# Editing a nanobody against a plant CRAL-TRIO protein

The surface this nanobody covers is a patchwork of helices and loops, with leucines and phenylalanines lying among charged side chains. It belongs to a CRAL-TRIO domain-containing protein from Pentapetalae, a large group of flowering plants.

The target sequence: MSTQISEIEQEQLLEKLEIFKIHGRDKSGRKILRIIGKFFPARFLSLDVLKKYLEEKIFPRLGRKPFSILYVHTGVQRSENFPGISALRAIYDAIPVNVRDNLQEVYFLHPGLQSRLFLATCGRFLFSGGLYGKLRYISRVDYLWEHVRRNEIEMPEFVYDHDDDLEYRPMMDYGQESDHAGAAVDSPVSSFSMRCIS

The starting nanobody: EVQLVESGGGLVQTGGSLRLSCTASGSISSFLLIGWYRQVPGTQYELVAGIFLGGALVYEDSVKGRFTISRDNAKNTLYLQMNSLKPEDTGMYYCAGNSRSRAGTSWGQGTQVTVSS

Co-folded model of the target and the binder:
């Protein structure tokens, strides 16, 4: 309550942050919806405002043709960027069936161990429509270019910096030490496993 | 990496005012959220006031109406005007920001605010 911003301010924030951006194409020529998890200020956005923003500004621009998602997980902190299991389910369930049917691939860039375990355990039960079968985990940006047209996607500098760090410390770049320490109490696997039953 | 340096803390009597400043080594307008935090005993840092990219402001309830956050983009400086100070406002205040271009959160070293009865 005390940290809430107005609905109008939340809408303006969503536009300015560029969390959701349609640009670029995959190798099959499908439009890419780029989603940057680090930019998502989960504690300050209401679910209703987010749903309306997606319905009014994002989904219509995808058209009626197949599209793909590029989800950038680089630098995501659970305490800042994760809206909770209930909110994720509600967001997914609010996506119109025709939009969900047009989704072909989800390229999940820089997954951490926690996000892999969450999707392997809870994700199949939380998301209908075969979303789990559309996921492709991409551990490095260089591997992304096998699927997405190089130079058509803008990526923040920290995404490439993450790849540079991976050359010398691969296990650290799955979020094991810094993200895990900050999310040890709230790790996706431990918290989500308990909540998936409810 | 953007460096953040706080100043303006000090000792002040109840009802007094202080103005905190935070100077950044790079552009302050590019942060997703930049603001002032104070440490709550037994927990992590608590956001006192912040500015989102695009200008939206947030305040903790206990300081709303008494504190005003602002920034000067030309000077890469964030300010916190603290009026009507109370003893419970005493603490270490940190400037911190989450950058669009860098992973993680940038933190200053803190500036002490002490409000005497």
């Amino acid at each position: 309550m005390s940290t809430q911003i107005s609905e109008i301010e939340q809408e303006q924030l969503l536009e300015k942050l560029e969390i959701f951006k349609i640009h670029g194409r995959d190798k099959s020529g499908r439009k890419i919806l780029r989603i940057i998890g680090k930019f998502f200020p989960a504690r300050f956005l209401s679910l209703d405002v987010l749903k309306k923003y997606l319905e009014e500004k994002i989904f219509p621009r995808l058209g009626r043709k197949p599209f793909s998602i590029l989800y950038v997980h680089t630098g995501v902190q659970r305490s800042e960027n994760f809206p909770g299991i209930s909110a994720l389910r509600a967001i997914y369930d609010a996506i119109p069936v025709n939009v969900r049917d047009n989704l072909q691939e989800v390229y999940f860039l820089h997954p951490g161990l926690q996000s892999r375990l969450f999707l392997a355990t809870c994700g199949r039960f939380l998301f209908s429509g075969g979303l789990y079968g559309k996921l492709r985990y991409i551990s490095r940006v260089d591997y992304l270019w096998e699927h997405v047209r190089r130079n058509e996607i803008e990526m923040p500098e920290f995404v490439y910096d993450h790849d540079d760090d991976l050359e010398y410390r691969p296990m650290m770049d799955y979020g094991q030490e810094s993200d895990h320490a900050g999310a040890a109490v709230d790790s996706p696997v431990s918290s989500f496993s308990m909540r998936c039953i409810s | 990496e953007v460096q953040l340096v706080e100043s303006g803390g000090g000792l002040v009597q109840t009802g007094g005012s202080l103005r905190l400043s935070c100077t950044a080594s790079g552009s302050i307008s590019s942060f997703l959220l930049i603001g002032w935090y104070r440490q709550v005993p037994g927990t992590q840092y608590e956001l006192v006031a912040g500015i989102f990219l695009g200008g939206a402001l947030v305040y903790e309830d206990s300081v709303k109406g008494r504190f005003t956050i602002s920034r000067d983009n030309a000077k890469n400086t964030l300010y916190l005007q603290m009026n009507s100070l109370k003893p419970e406002d005493t603490g270490m205040y940190y400037c911190a920001g989450n950058s669009r271009s860098r992973a993680g959160t940038s933190w200053g070293q803190g500036t002490q605010v002490t409000v005497s009865s």

All structures and outcomes here are computed, and none has been measured. Residues are numbered sequentially along each chain, not by an antibody scheme. Each variant makes one edit to the baseline, the best design up to that point.

## Phenylalanine in place of Leu32

The binder's Leu32, in CDR1, rests against the target's Leu17 and Phe39. How does phenylalanine here stack up against the baseline?

It falls behind in predicted binding. The ring keeps both contacts and reaches target Lys38. The binder's Asn98 and Ser99 lose their hydrogen bonds to that lysine, and Arg100 its bond to Leu17's backbone, though Ala103 gains one to Lys38. The extra bulk may crowd CDR3.

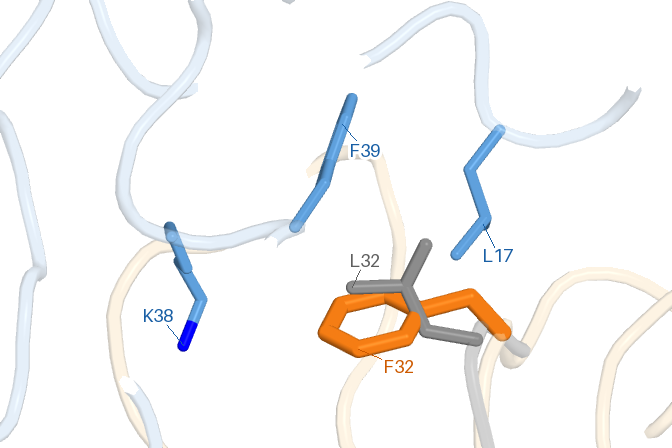
Phenylalanine (new, orange) in place of Leu32 (old, gray), with the target's Leu17, Lys38 and Phe39 in blue. Only one of the repeated predictions is pictured each time, with dashes for its possible hydrogen bonds; the text follows the consensus of the predictions, so the two can differ.

## Glycine in place of Ser99

In the binder's CDR3, Ser99 makes a backbone hydrogen bond to target Lys38. Is glycine expected to raise affinity?

No, a decrease is expected, and the variant has no reliable pose. Glycine could make the same backbone bond, so perhaps its flexibility leaves the loop less ready to do so.

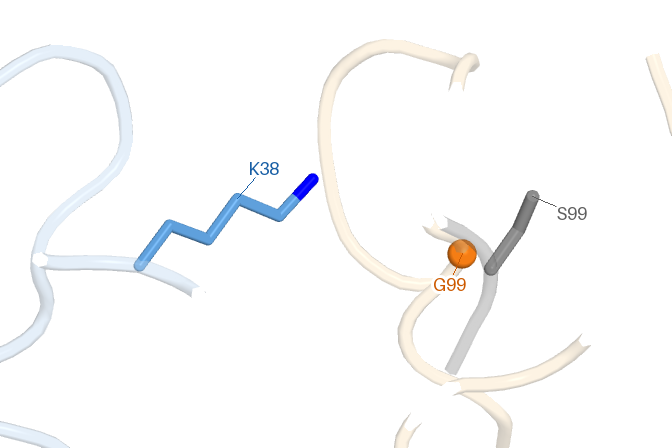
Glycine in place of Ser99, beside target Lys38.

## Tyrosine in place of Phe52

The binder's Phe52, in CDR2, nestles among the target's Leu13, Pro41 and Phe44. Is the tyrosine variant predicted to be the better binder?

No, it is predicted to be worse. The ring keeps the same neighbors, while in CDR3, Thr105 gains a hydrogen bond to target Gln77 and Arg100 loses its salt bridge to Glu18. A hydroxyl is probably costly to bury in such oily surroundings.

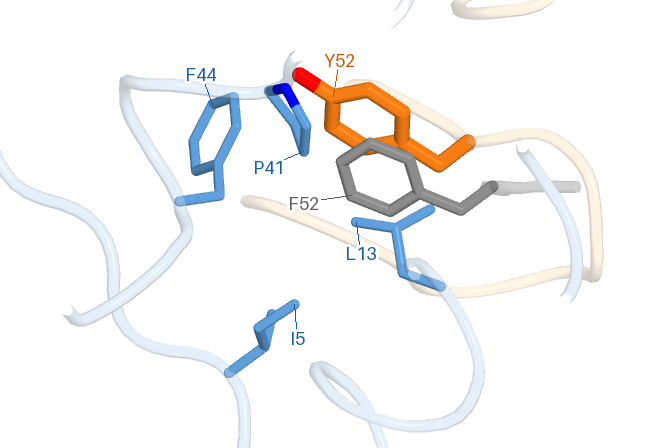
Tyrosine in place of Phe52, with target Ile5, Leu13, Pro41 and Phe44.

## Tyrosine in place of Leu53

Next along CDR2, Leu53 lies against the target's Lys16 and Leu17. Would ordering the tyrosine variant give us a better binder?

Yes, according to the prediction, and it becomes the baseline. Tyr53 sits on Leu17, and the backbone of binder Gly54 gains a hydrogen bond to Lys16. A flat ring may cover this helix better than leucine does, enough to outweigh Arg100 losing its bonds to Leu17's backbone and Glu18.

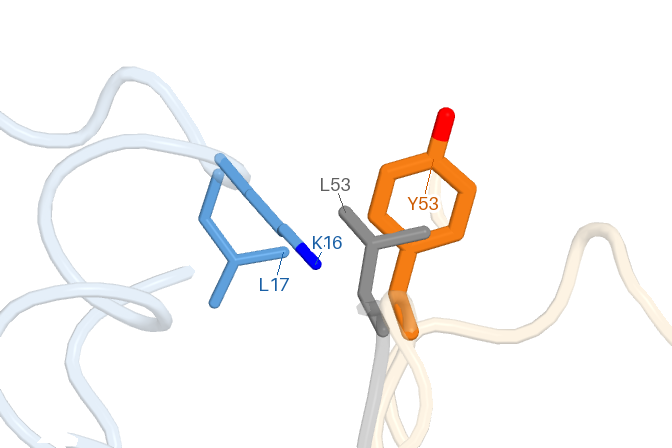
Tyrosine in place of Leu53, with target Lys16 and Leu17.

## Asparagine in place of Ser101

The binder's Ser101, in CDR3, forms a backbone-to-backbone hydrogen bond with target Phe158. Where does asparagine stand against the baseline?

Behind it, in modelled binding. Asn101 only grazes Glu157 and Phe158, and the nanobody shifts. Its Leu32 leaves target Leu17 and meets Lys38, while Leu33 settles against Phe44. The larger side chain may not fit this turn of the loop without moving the whole binder.

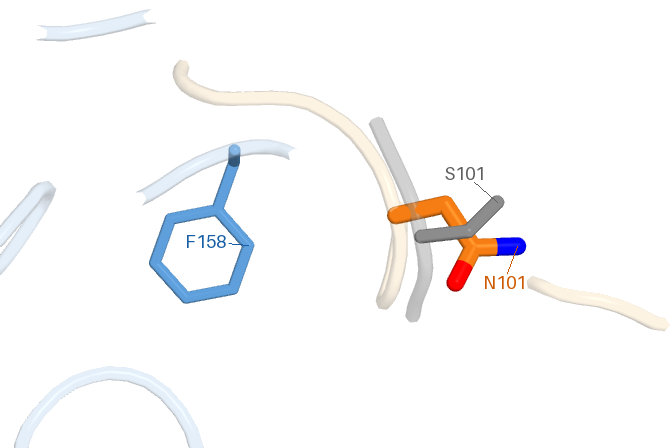
Asparagine in place of Ser101, beside target Phe158.

## Valine in place of Leu32

Back in CDR1, the baseline still has Leu32 on the target's Leu17 and Phe39. Should we expect valine to increase affinity?

Yes, an increase is expected, and Val32 joins Tyr53 in the baseline. Valine keeps both contacts, and other binder residues find partners: Leu33 with target Phe44, Phe52 with Ile5, and Ala56 with Glu9. Taken with the phenylalanine result, this suggests that a compact side chain here lets the surrounding loops sit closer.

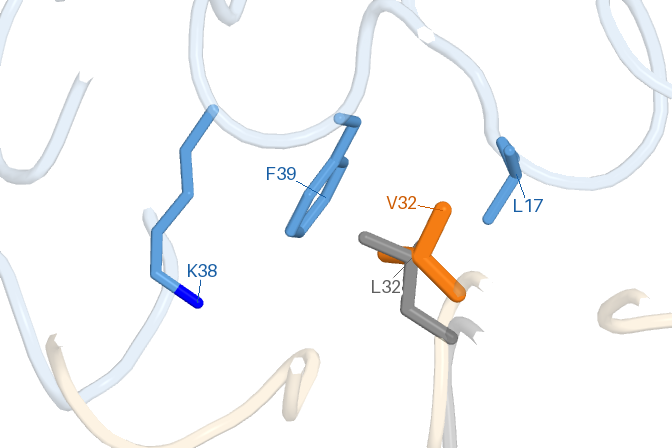
Valine in place of Leu32, with target Leu17, Lys38 and Phe39.

## Glutamate in place of Gly104

The binder's Gly104, in CDR3, just brushes the target's Lys38 and Gln77. Does glutamate make the better predicted binder?

No, the two are comparable, so the baseline stays. Glu104 hardly reaches Lys38 and forms no salt bridge with it. The binder's Ser101 loses its bond to Phe158, and Arg102 its salt bridges to Glu157 and Asp161, apparently at little net cost.

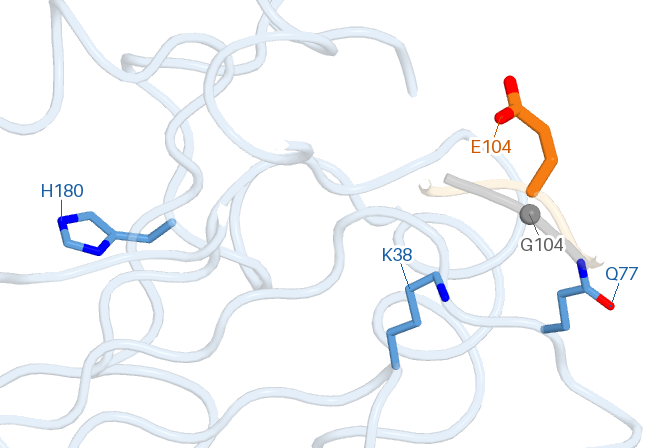
Glutamate in place of Gly104, with target Lys38, Gln77 and His180.

## Proline in place of Val58

At the end of the binder's CDR2, Val58 leans on target Phe44. Would the proline variant be a better one to order?

No, it is predicted to bind far worse, and no dependable pose emerges. Proline restricts the backbone and lacks an amide hydrogen, so it probably distorts the strand that supports CDR2.

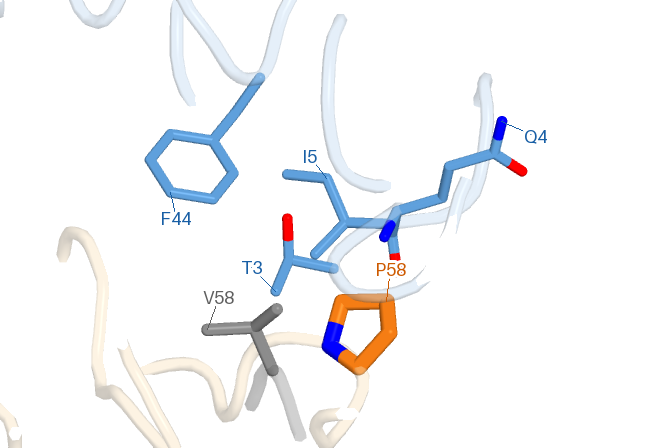
Proline in place of Val58, laid onto the baseline's pose, with target Thr3, Gln4, Ile5 and Phe44.

## Lysine in place of Arg100

The binder's Arg100, in CDR3, lies across the target's Leu17 and Phe39. How does lysine compare with the baseline?

It is roughly level in predicted binding, and is not kept. Lys100 touches the same residues. Both side chains have a long hydrocarbon stem, which likely matters more here than the shape of the charged tip.

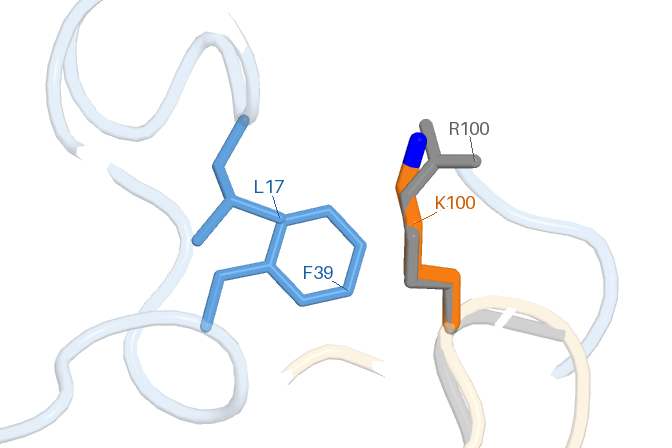
Lysine in place of Arg100, with target Leu17 and Phe39.

## Histidine in place of Phe52

The binder's Phe52 now touches the target's Ile5, Leu13, Pro41 and Phe44. Is histidine expected to strengthen binding?

No, a large drop is expected. His52 loses Pro41 and the pose moves, breaking the binder's Ser101 bond to Phe158 and its Arg102 salt bridge to Glu157. A smaller, polar ring seems a poor match for this hydrophobic patch.

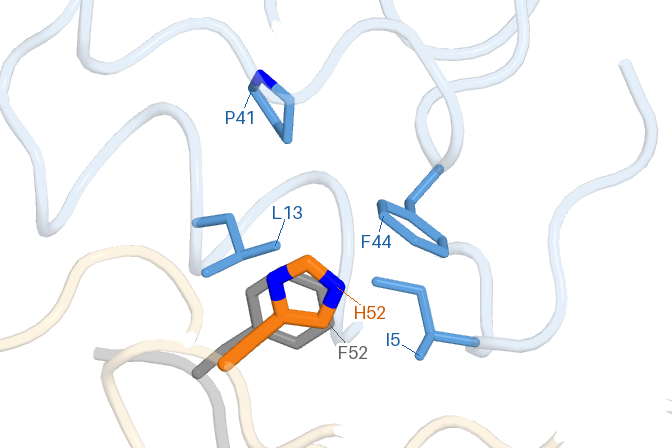
Histidine in place of Phe52, with target Ile5, Leu13, Pro41 and Phe44.

## Phenylalanine in place of Tyr53

In the current baseline, the binder's Tyr53 contacts both Lys16 and Leu17 of the target. Is phenylalanine predicted to bind better?

No, about equally, and tyrosine stays. Phe53 keeps both contacts, although binder Arg102 loses its salt bridge to Glu157. Removing the hydroxyl changes little, which suggests that the ring accounts for the earlier gain over leucine.

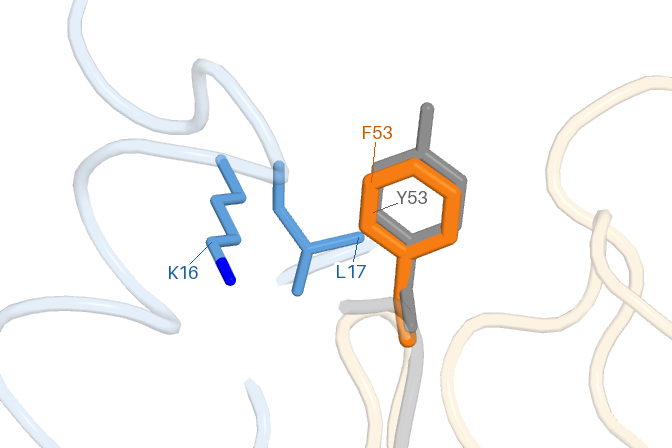
Phenylalanine in place of Tyr53, with target Lys16 and Leu17.

## Alanine in place of Gly104

The binder's Gly104 remains in glancing contact with target Lys38 and Gln77. Would ordering alanine here get us a better binder?

No, the prediction is for an equivalent one, and glycine stays. Ala104 has no consistent contact with the target. As with glutamate, the binder's Ser101 bond to Phe158 and Arg102 bridge to Glu157 disappear, so neither looks essential.

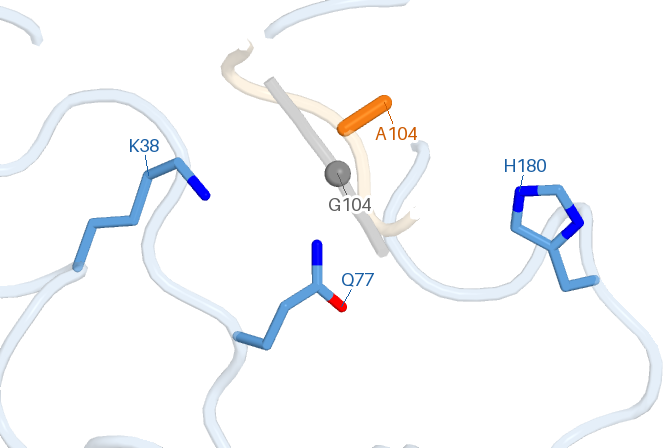
Alanine in place of Gly104, with target Lys38, Gln77 and His180.

## Aspartate in place of Phe52

This edit puts a negative charge where the binder's Phe52 meets target Ile5, Leu13, Pro41 and Phe44. How does it measure up to the baseline?

It lands far behind in computed binding, without a trustworthy pose. Aspartate would leave much of the ring's space empty, and its charge would have to shed water with no partner to compensate.

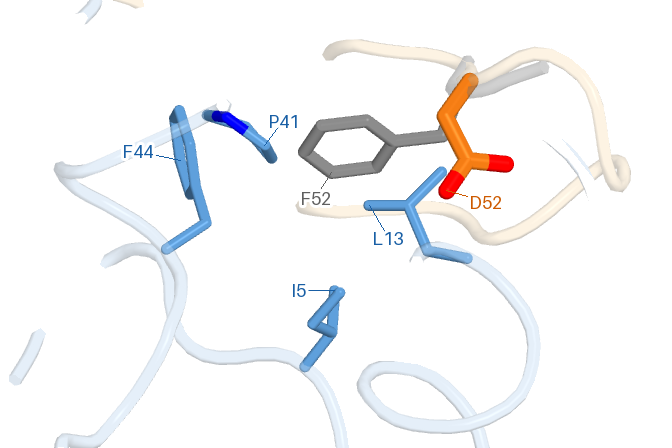
Aspartate in place of Phe52, laid onto the baseline's pose, with target Ile5, Leu13, Pro41 and Phe44.

## Tyrosine in place of Gly54

The binder's Gly54, in CDR2, hydrogen-bonds through its backbone to target Lys16. Is tyrosine expected to improve affinity?

No, a steep decline is expected, and the model cannot place the variant with confidence. The turn may need a backbone shape that favors glycine, or there may be no room for a ring beside the target's helix.

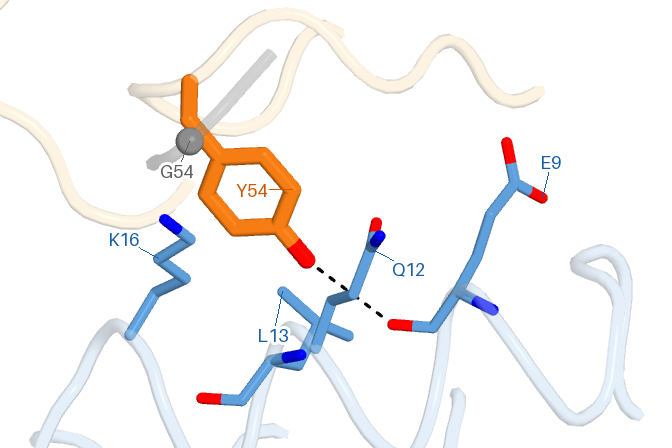
Tyrosine in place of Gly54, with target Glu9, Gln12, Leu13 and Lys16.

## Alanine in place of Val58

The binder's Val58 still rests on target Phe44. Does the alanine variant come out as the better predicted binder?

No, it comes out comparable, and valine stays. Ala58 gives up Phe44 and only skims Thr3 and Ile5. Valine's packing therefore seems dispensable, which supports a backbone explanation for the proline result.

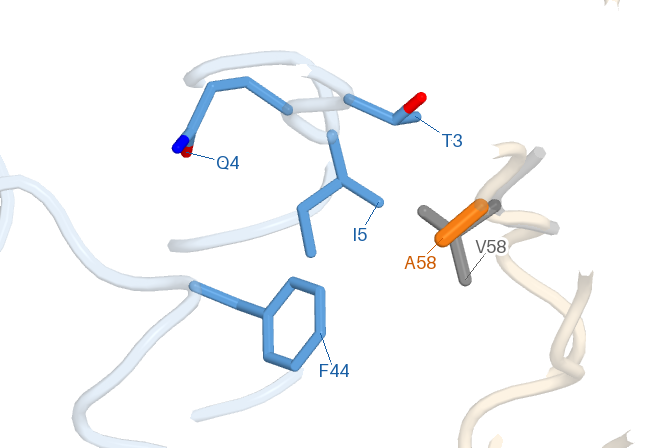
Alanine in place of Val58, with target Thr3, Gln4, Ile5 and Phe44.

## Glutamate in place of Ala103

In CDR3, the binder's Ala103 makes only faint contact with target Lys38 and Phe158. Would ordering the glutamate variant give us a better binder?

Yes, a better one is predicted, and it becomes the baseline. Glu103 reaches the target's Thr74, Gly75, Phe158 and His162, and hydrogen-bonds to the histidine. Filling this space appears to outweigh both the nearby negative charge of target Asp165 and the loss of Ser101's bond to Phe158.

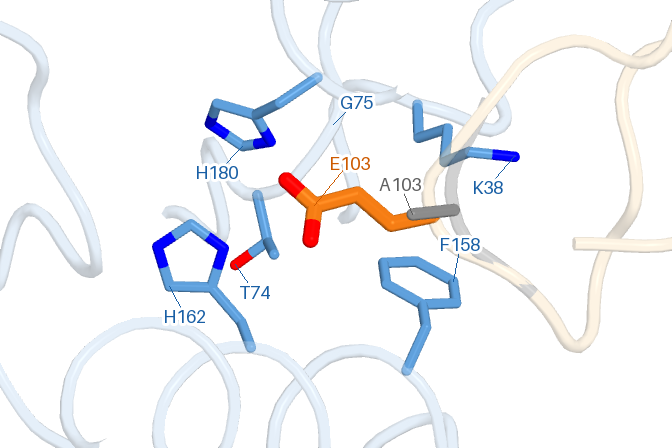
Glutamate in place of Ala103, with target Lys38, Thr74, Gly75, Phe158, His162 and His180.

## Leucine in place of Phe52

In this baseline, the binder's Phe52 sits against target Ile5, Leu13 and Phe44. How does leucine fare by comparison?

It trails far behind in predicted binding. Leu52 loses Phe44 and the pose slides, with binder Ala56 leaving Glu9 and Tyr59 gaining a backbone hydrogen bond to Gln4. Being hydrophobic is evidently not enough: the site seems to need the reach of a full, nonpolar ring.

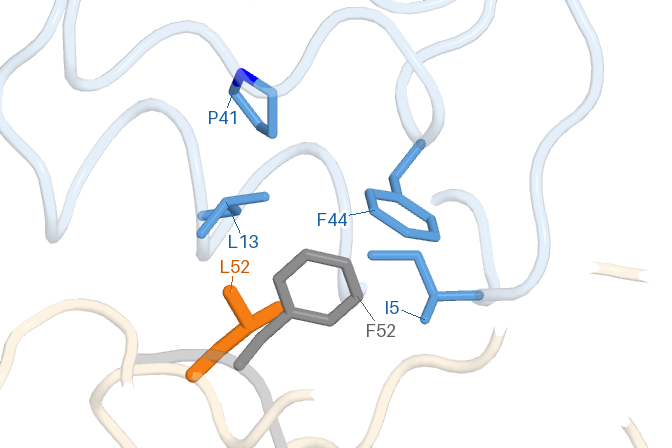
Leucine in place of Phe52, with target Ile5, Leu13, Pro41 and Phe44.

## What this target wants from a binder

The best design carries valine in place of Leu32, tyrosine in place of Leu53 and glutamate in place of Ala103. It is predicted to bind far better than the starting nanobody, with a confidently modelled interface.

Its sequence: EVQLVESGGGLVQTGGSLRLSCTASGSISSFVLIGWYRQVPGTQYELVAGIFYGGALVYEDSVKGRFTISRDNAKNTLYLQMNSLKPEDTGMYYCAGNSRSREGTSWGQGTQVTVSS

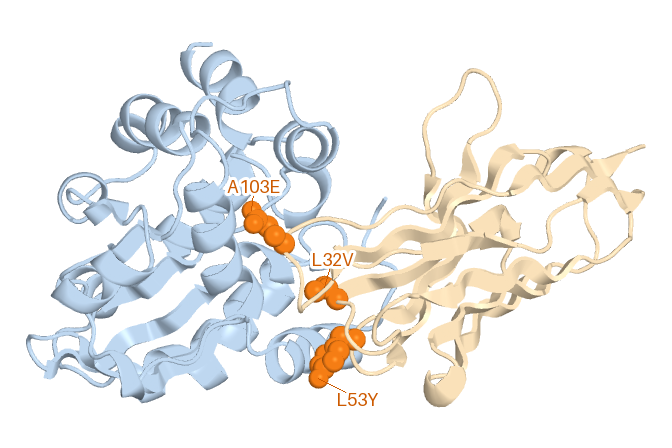
The final complex, with the target in pale blue, the binder in pale orange and the side chains that differ from the start as orange spheres.

The predictions favor a hydrophobic center built around the binder's Phe52, set against target Ile5, Leu13 and Phe44. Tyrosine there is worse, and histidine, aspartate and leucine are far worse. Around target Leu17 and Phe39, they favor a compact valine at binder position 32, an aromatic ring at 53 and a long side chain, arginine or lysine, at 100.

CDR3 supplies the polar side of the interface. In the best model, Asn98 and the backbones of Ser99 and Arg102 hydrogen-bond to target Lys38, while Glu103 reaches His162. Position 104 tolerates both edits tried, and individual salt bridges come and go at little apparent cost.

The predictions discourage bulk at binder position 32, along with edits likely to disturb the backbone or the fit of the loops: tyrosine at 54, proline at 58, glycine at 99 and asparagine at 101.